Nanobody changes against ATP phosphoribosyltransferase

The target was ATP phosphoribosyltransferase from Leptospira biflexa serovar Patoc.

Target sequence: MLTLALPKGRLAEETALLLLSKGWLKNLPSEGSKELTYVSEDKRIRLLFVRSQDVCTYVEEAAADVGIVGWDIIREGGFDLIAPVDLKLGACRLSLASFPDFDLFAKRSKVRVATKYPNLTREYFFSKGISCEIIKLYGSIELAPIVGLSDCIVDLVSTGGTLKANGLKEFESILFSTARLVSNRSSFYHKHAELRSLIESLEN

Starting nanobody, numbered sequentially: QLQLVESGGGLVQAGGSLRLSCTASGSIFAIGWFRQGPGKEREFVAYIIVDTGRTYYADSVKGRFTISRDNAKNTLYLQMNSLKSEDTAVYYCAAIPDDPDSREVWGKGTRVTVSS

In silico complex, binder last:
Amino acid sequence: MLTLALPKGRLAEETALLLLSKGWLKNLPSEGSKELTYVSEDKRIRLLFVRSQDVCTYVEEAAADVGIVGWDIIREGGFDLIAPVDLKLGACRLSLASFPDFDLFAKRSKVRVATKYPNLTREYFFSKGISCEIIKLYGSIELAPIVGLSDCIVDLVSTGGTLKANGLKEFESILFSTARLVSNRSSFYHKHAELRSLIESLEN
Amino acid sequence: QLQLVESGGGLVQAGGSLRLSCTASGSIFAIGWFRQGPGKEREFVAYIIVDTGRTYYADSVKGRFTISRDNAKNTLYLQMNSLKSEDTAVYYCAAIPDDPDSREVWGKGTRVTVSS
């Protein structure tokens, strides 16, 4: 039996539909904040519903054999994981955003940047030669420039609707992200046949 | 409250075609079809993700069935071609609402009979 860590939300829902279409599931799991696990009817796969930021930890610590997680999270965290499949799901981009009058290259002291992605943000600003002060937030990143906590944000953008609703503009894409299948080295070695079967199903 | 109403079921000869419809009354993340044949467990047929248009098909229907949606009418279609006796089933529309705390919703089903 393979244990798969899924990030709660739309990515977990779409991954469940993909598994359903490939015959790994016969029914949609009930996804809610209350149900944490689901075992397939044939017991080939067990799903764990976790926060997206925790998926890589569950896999790296071998609490799960595999996980589904955005490229953005893999790149931010520097985890020791194998990533054999791009699922091409959950497409989004990590972008610099602020109010329309923001000027990244304006002369000054440090730029204050609110983000959930401090490492990718430091890399971006370093590549631009711009000093920044990172303000790490766990959510509601768009609020930071509105209340004067930061000059800009680095955050995930899908359609741009949330930025527009808050009077913000996207200035530059830093990273394009899709969901990846990840595995730890132990599970990749010891459960290779089962894992290969799953990988081949998800590559289509 | 999200409600689903199927239509378009009926009797058709093997090799024939039929189109099912499902009208939804609310905001949807994903919508699709399941079916239950006589003496069989309910099985997945096809799904579409509303925002992206991405589609998923069971292997047994790939190349014969096409799922599509009319956004203006909030209506889902299943075009079924090259029908086989194995396609005889009650077809259920099912949807995942746009509200992440809401459970999937099911229609009452529409009967499809494929005669030889």

All structures and outcomes here were computed, and none was tested experimentally.

Mutant 1. R54Y/I96V/P100Y. Binder R54 had formed a salt bridge with target E14, hydrogen-bonded to the K88 backbone and rested on L89. Binder I96 and P100 had only grazed the target. The predicted direction of binding was sharply downward, and the starting sequence remained the working design. No reliable pose emerged. Losing the arginine's bonds may have been responsible, but that change was not isolated.

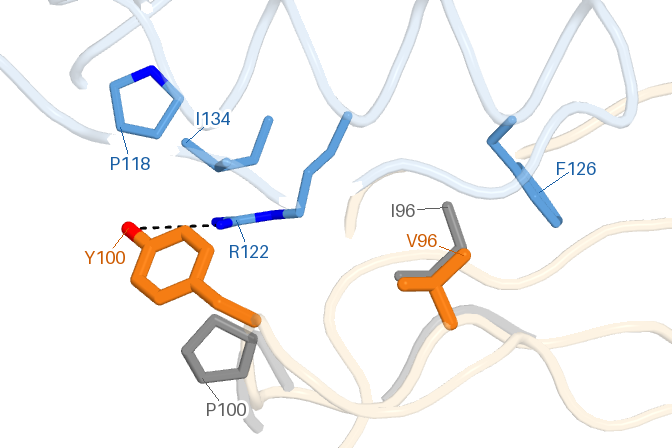
P100Y and I96V, with the old binder laid onto the new pose, showing old side chains in gray, new ones in orange and target P118, R122, F126 and I134 in blue. Dashes in these pictures mark polar contacts in a single prediction; only those that persist from model to model count as bonds in the text.

Mutant 2. F29W. Binder F29 had lain against target R10 and E13. The variant gained predicted affinity and became the working design. The larger ring also reached target E14 and L17, while binder P97 gained a backbone hydrogen bond to target R10. The wider coverage probably helped in this background.

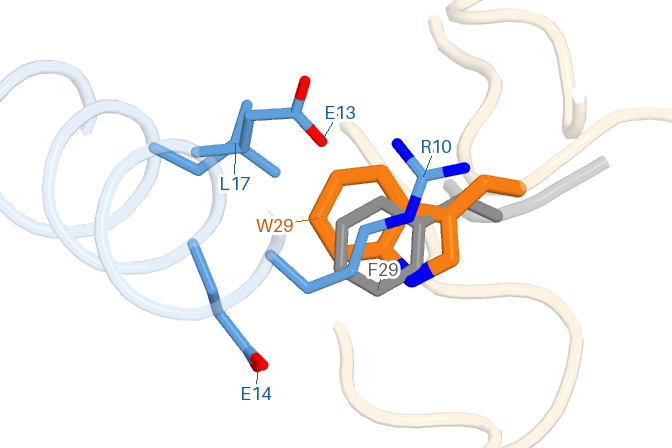
F29W with target R10, E13, E14 and L17.

Mutant 3. Y47V/Y56D. Binder Y47 had touched target L17, while binder Y56 had covered target E14, L17, L18 and S21 and hydrogen-bonded to E14. The pair was predicted to impair binding severely and was dropped. No dependable pose was found. Stripping two rings from a leucine patch and placing an acid near target E14 were both plausible causes.

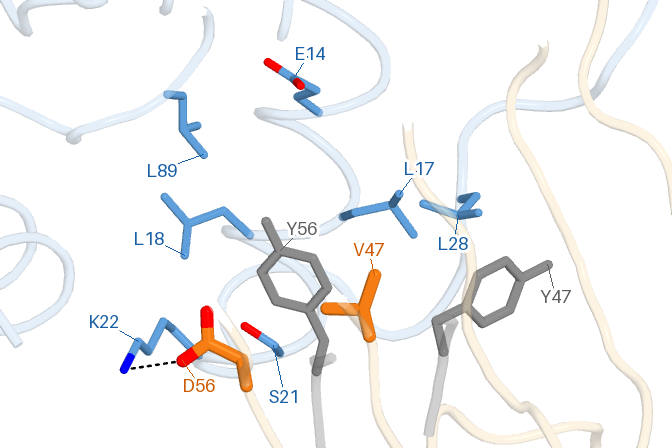
Y56D and Y47V with target E14, L17, L18, S21, K22, L28 and L89.

Mutant 4. R103N. Binder R103 had rested against target G32. Predicted binding moved downward, and the change was not kept. The asparagine hydrogen-bonded to target S30 and the G32 backbone, but binder P97 lost its bond to target R10. The new bonds may not have made up for removing a positive charge near this acidic part of the target.

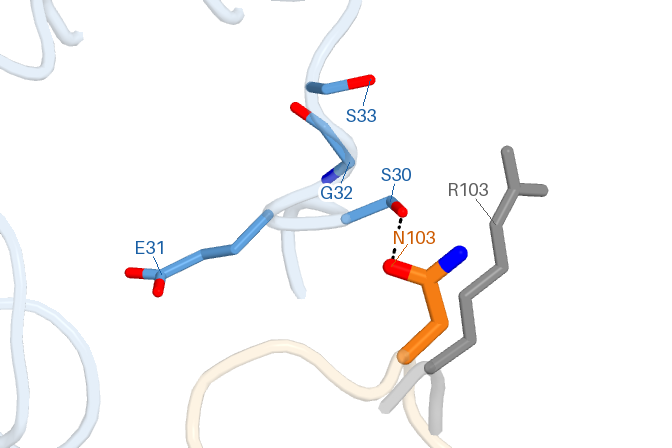
R103N with target S30, E31, G32 and S33.

Mutant 5. P100G/S102F. Binder P100 had brushed target R10, and binder S102 had made no lasting contact. This variant gained modelled affinity and became the working design. The new ring lay against target G9, R10 and E13. Binder D51 gained a salt bridge to target R10, although binder P97 and D98 lost their backbone bonds to it. Glycine may have freed the loop to seat the ring, but the two changes could not be credited separately.

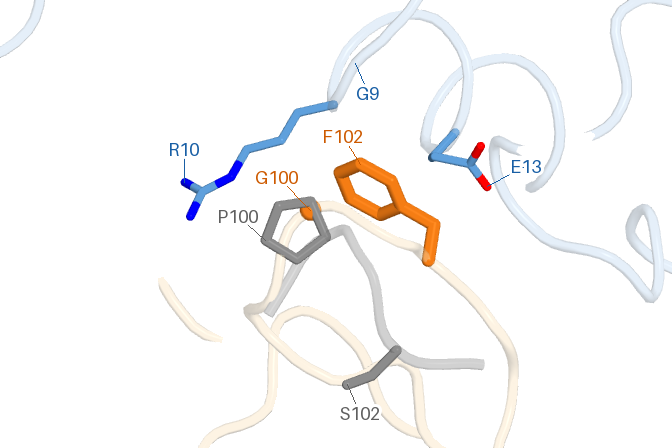
S102F and P100G with target G9, R10 and E13, the old binder laid onto the new pose.

Mutant 6. W29F/I49V/R103N. Binder W29 had covered target R10, E13, E14 and L17, binder I49 had touched target E14, and binder R103 had skimmed target S30 and G32. The combination impaired predicted binding and was set aside. The smaller ring lost target L17, and the valine and asparagine made only faint contacts. Target R10 lost its salt bridge with binder D98 and its contact with binder F102, which may explain the decline.

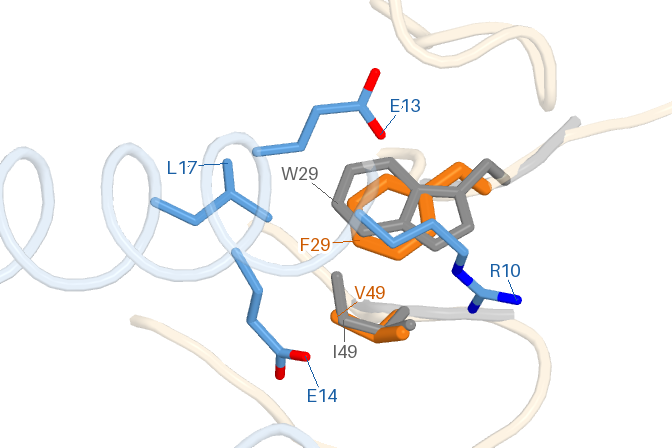
W29F and I49V with target R10, E13, E14 and L17.

Mutant 7. W29F. This time only the tryptophan spanning target R10, E13, E14 and L17 was replaced. The variant roughly kept its predicted affinity, and the working design retained W29. Phenylalanine held all those contacts except L17. The larger ring's earlier advantage had apparently faded once the loop carried P100G/S102F.

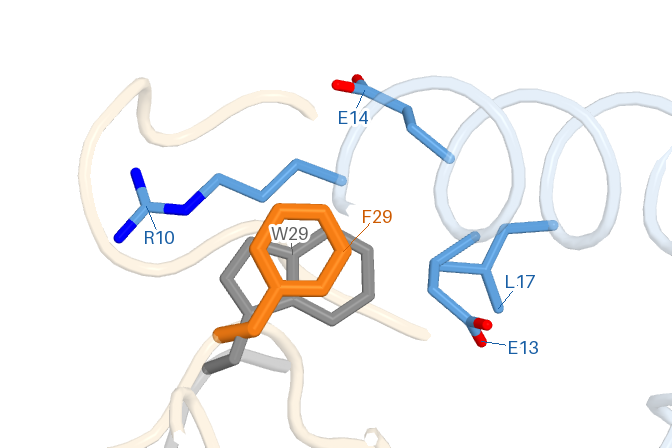
W29F with target R10, E13, E14 and L17.

Mutant 8. R103N. The change was tried alone again, now that binder R103 only skimmed target S30 and G32. It was predicted to impair binding greatly and was rejected. The asparagine grazed target S33. Target R10 regained backbone bonds from binder P97 and D98 but lost the binder's D51 salt bridge and F102 contact. The arginine may therefore have mattered indirectly, by influencing how the loop sat.

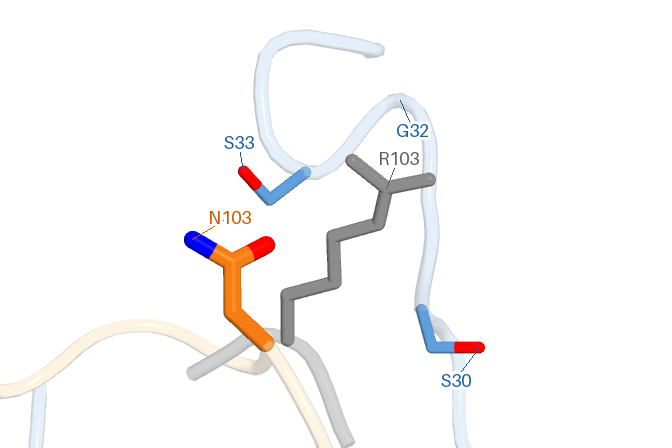
R103N with target S30, G32 and S33.

Mutant 9. Y56H. Binder Y56 had hydrogen-bonded to target E14 and lain across L17, L18 and S21. Computed binding went steeply downward, so the tyrosine stayed. The mutant could not be placed reliably. Histidine, like the aspartate tried earlier, is shorter and more polar, and probably could not both cover the leucines and reach the glutamate.

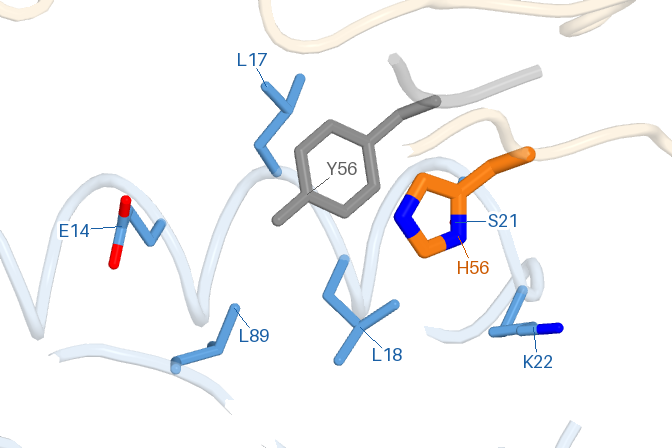
Y56H with target E14, L17, L18, S21, K22 and L89.

Mutant 10. W29F/I49V/I96L. Binder W29 had spanned target R10, E13, E14 and L17, binder I49 had met target E14, and binder I96 had scarcely reached target L28. The variant gained slightly in predicted affinity and became the working design. The phenylalanine gave up target L17, the valine kept E14, and the leucine settled against E13 and L28. The backbone of binder D101 also bonded to target E13. Leucine's different branching may have fitted better, though it was never tested alone.

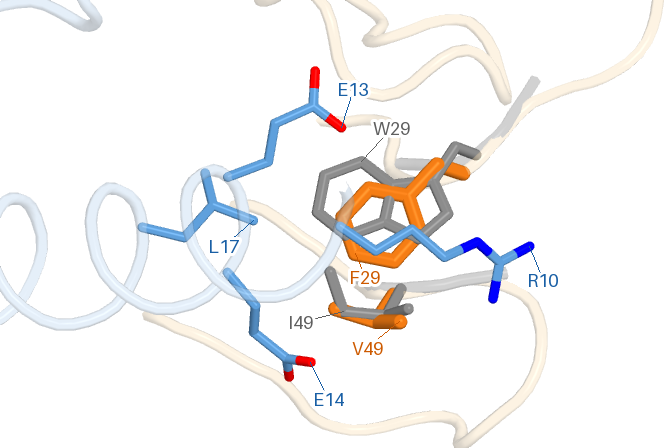
W29F and I49V with target R10, E13, E14 and L17.

Mutant 11. G100N. Binder G100 had lightly touched target G9, R10 and E13. The change made essentially no difference to predicted binding and was not carried forward. The asparagine pressed against target G9 and R10, and binder R103 gained a salt bridge with target E31, but binder D101 lost its bond to target E13. The gains and the loss may have cancelled.

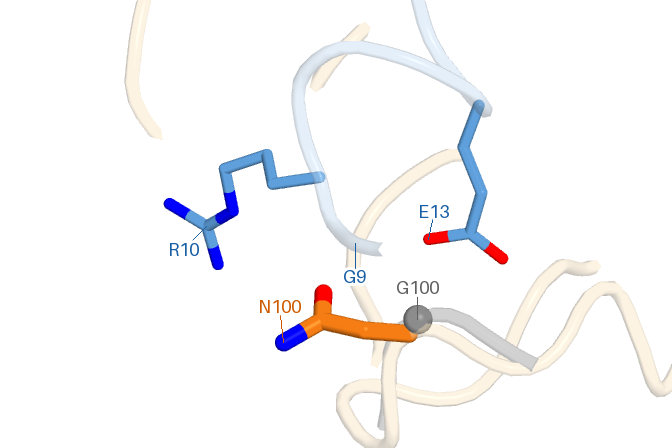
G100N with target G9, R10 and E13.

Mutant 12. V49I/D51S/E104R. Binder V49 had touched target E14, binder D51 had formed a salt bridge with target R10, and binder E104 had grazed target L28 and E31. The direction of predicted binding was strongly downward, and the working design stood. The isoleucine kept target E14, and the arginine gained contacts with target L28, P29 and E31, including a salt bridge to the last. The serine found no steady partner. Losing the charge pair at target R10 may have outweighed the gains, consistent with mutant 8, although D51S was not isolated.

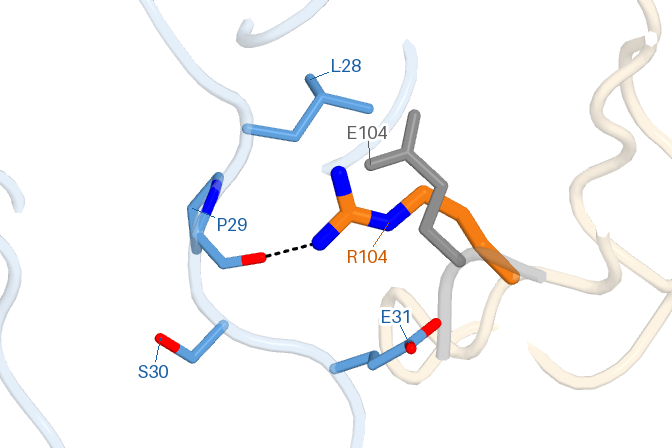
E104R with target L28, P29, S30 and E31.

Mutant 13. V49I/L96I/R103T. Binder V49 had met target E14, binder L96 had lain against target E13 and L28, and binder R103 had brushed target E13. The variant lost predicted affinity and was discarded. Binder I49 kept its contact, I96 traded target E13 for L17, and the threonine hardly reached target S30. Binder D101 also lost its bond to target E13. A looser hold on that glutamate was one possible cause.

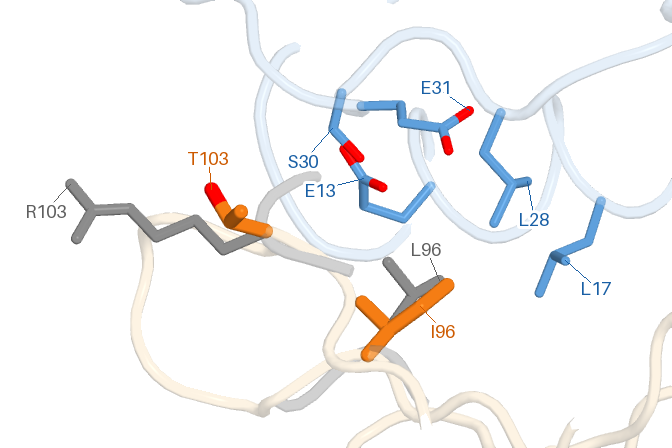
L96I and R103T with target E13, L17, L28, S30 and E31.

Mutant 14. V49I/G100P. Binder V49 had contacted target E14, and binder G100 had skimmed target G9, R10 and E13. The pair was predicted to impair binding badly and was not adopted. No trustworthy pose resulted. Both residues had been tolerated in the starting design, so rigid proline may have conflicted specifically with the remodelled loop. A contribution from V49I could not be excluded.

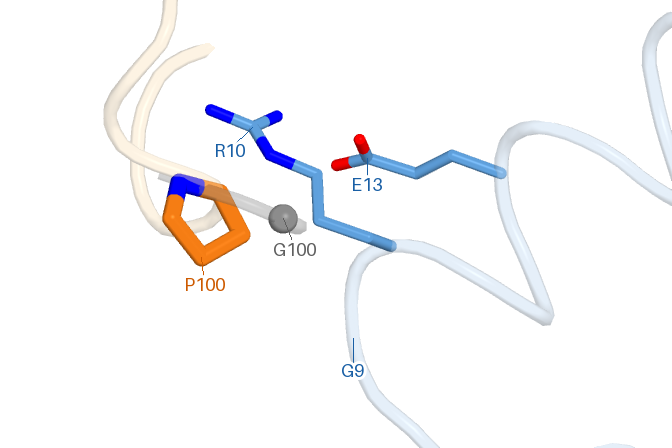
G100P with target G9, R10 and E13.

The best design was mutant 10. It differed from the start by I49V/I96L/P100G/S102F and had far better predicted binding, with a confidently modelled interface.

Final sequence: QLQLVESGGGLVQAGGSLRLSCTASGSIFAIGWFRQGPGKEREFVAYIVVDTGRTYYADSVKGRFTISRDNAKNTLYLQMNSLKSEDTAVYYCAALPDDGDFREVWGKGTRVTVSS

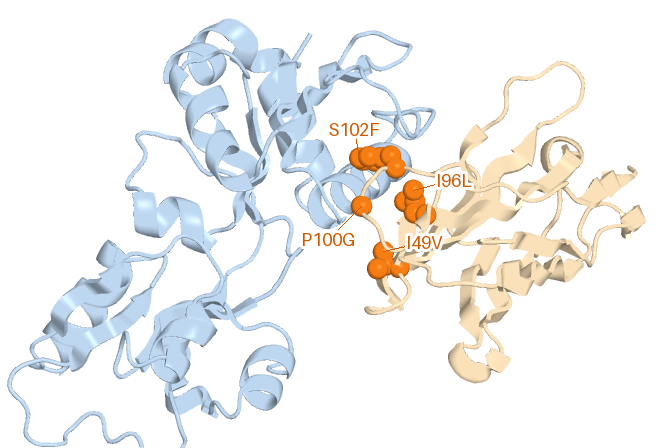
The final complex, with the target in pale blue, the binder in pale orange and side chains that differ from the start as orange spheres.

Overall, the predictions favored aromatic coverage of the target helix from R10 to S21, supplied by binder F44, Y47, Y56, F102 and either phenylalanine or tryptophan at 29. They also favored complementary charges, with binder D51 and D98 facing target R10 and binder R54 facing target E14. The preferred combination included aliphatic V49 and L96 in the binder, glycine or asparagine at 100, and arginine at 103 despite its sparse contacts. The clearest changes to avoid were a shorter polar residue at binder position 56 and asparagine at 103. Removing binder R54 or D51, or returning proline to the remodelled loop, also looked unfavorable, though each was tested only alongside other changes.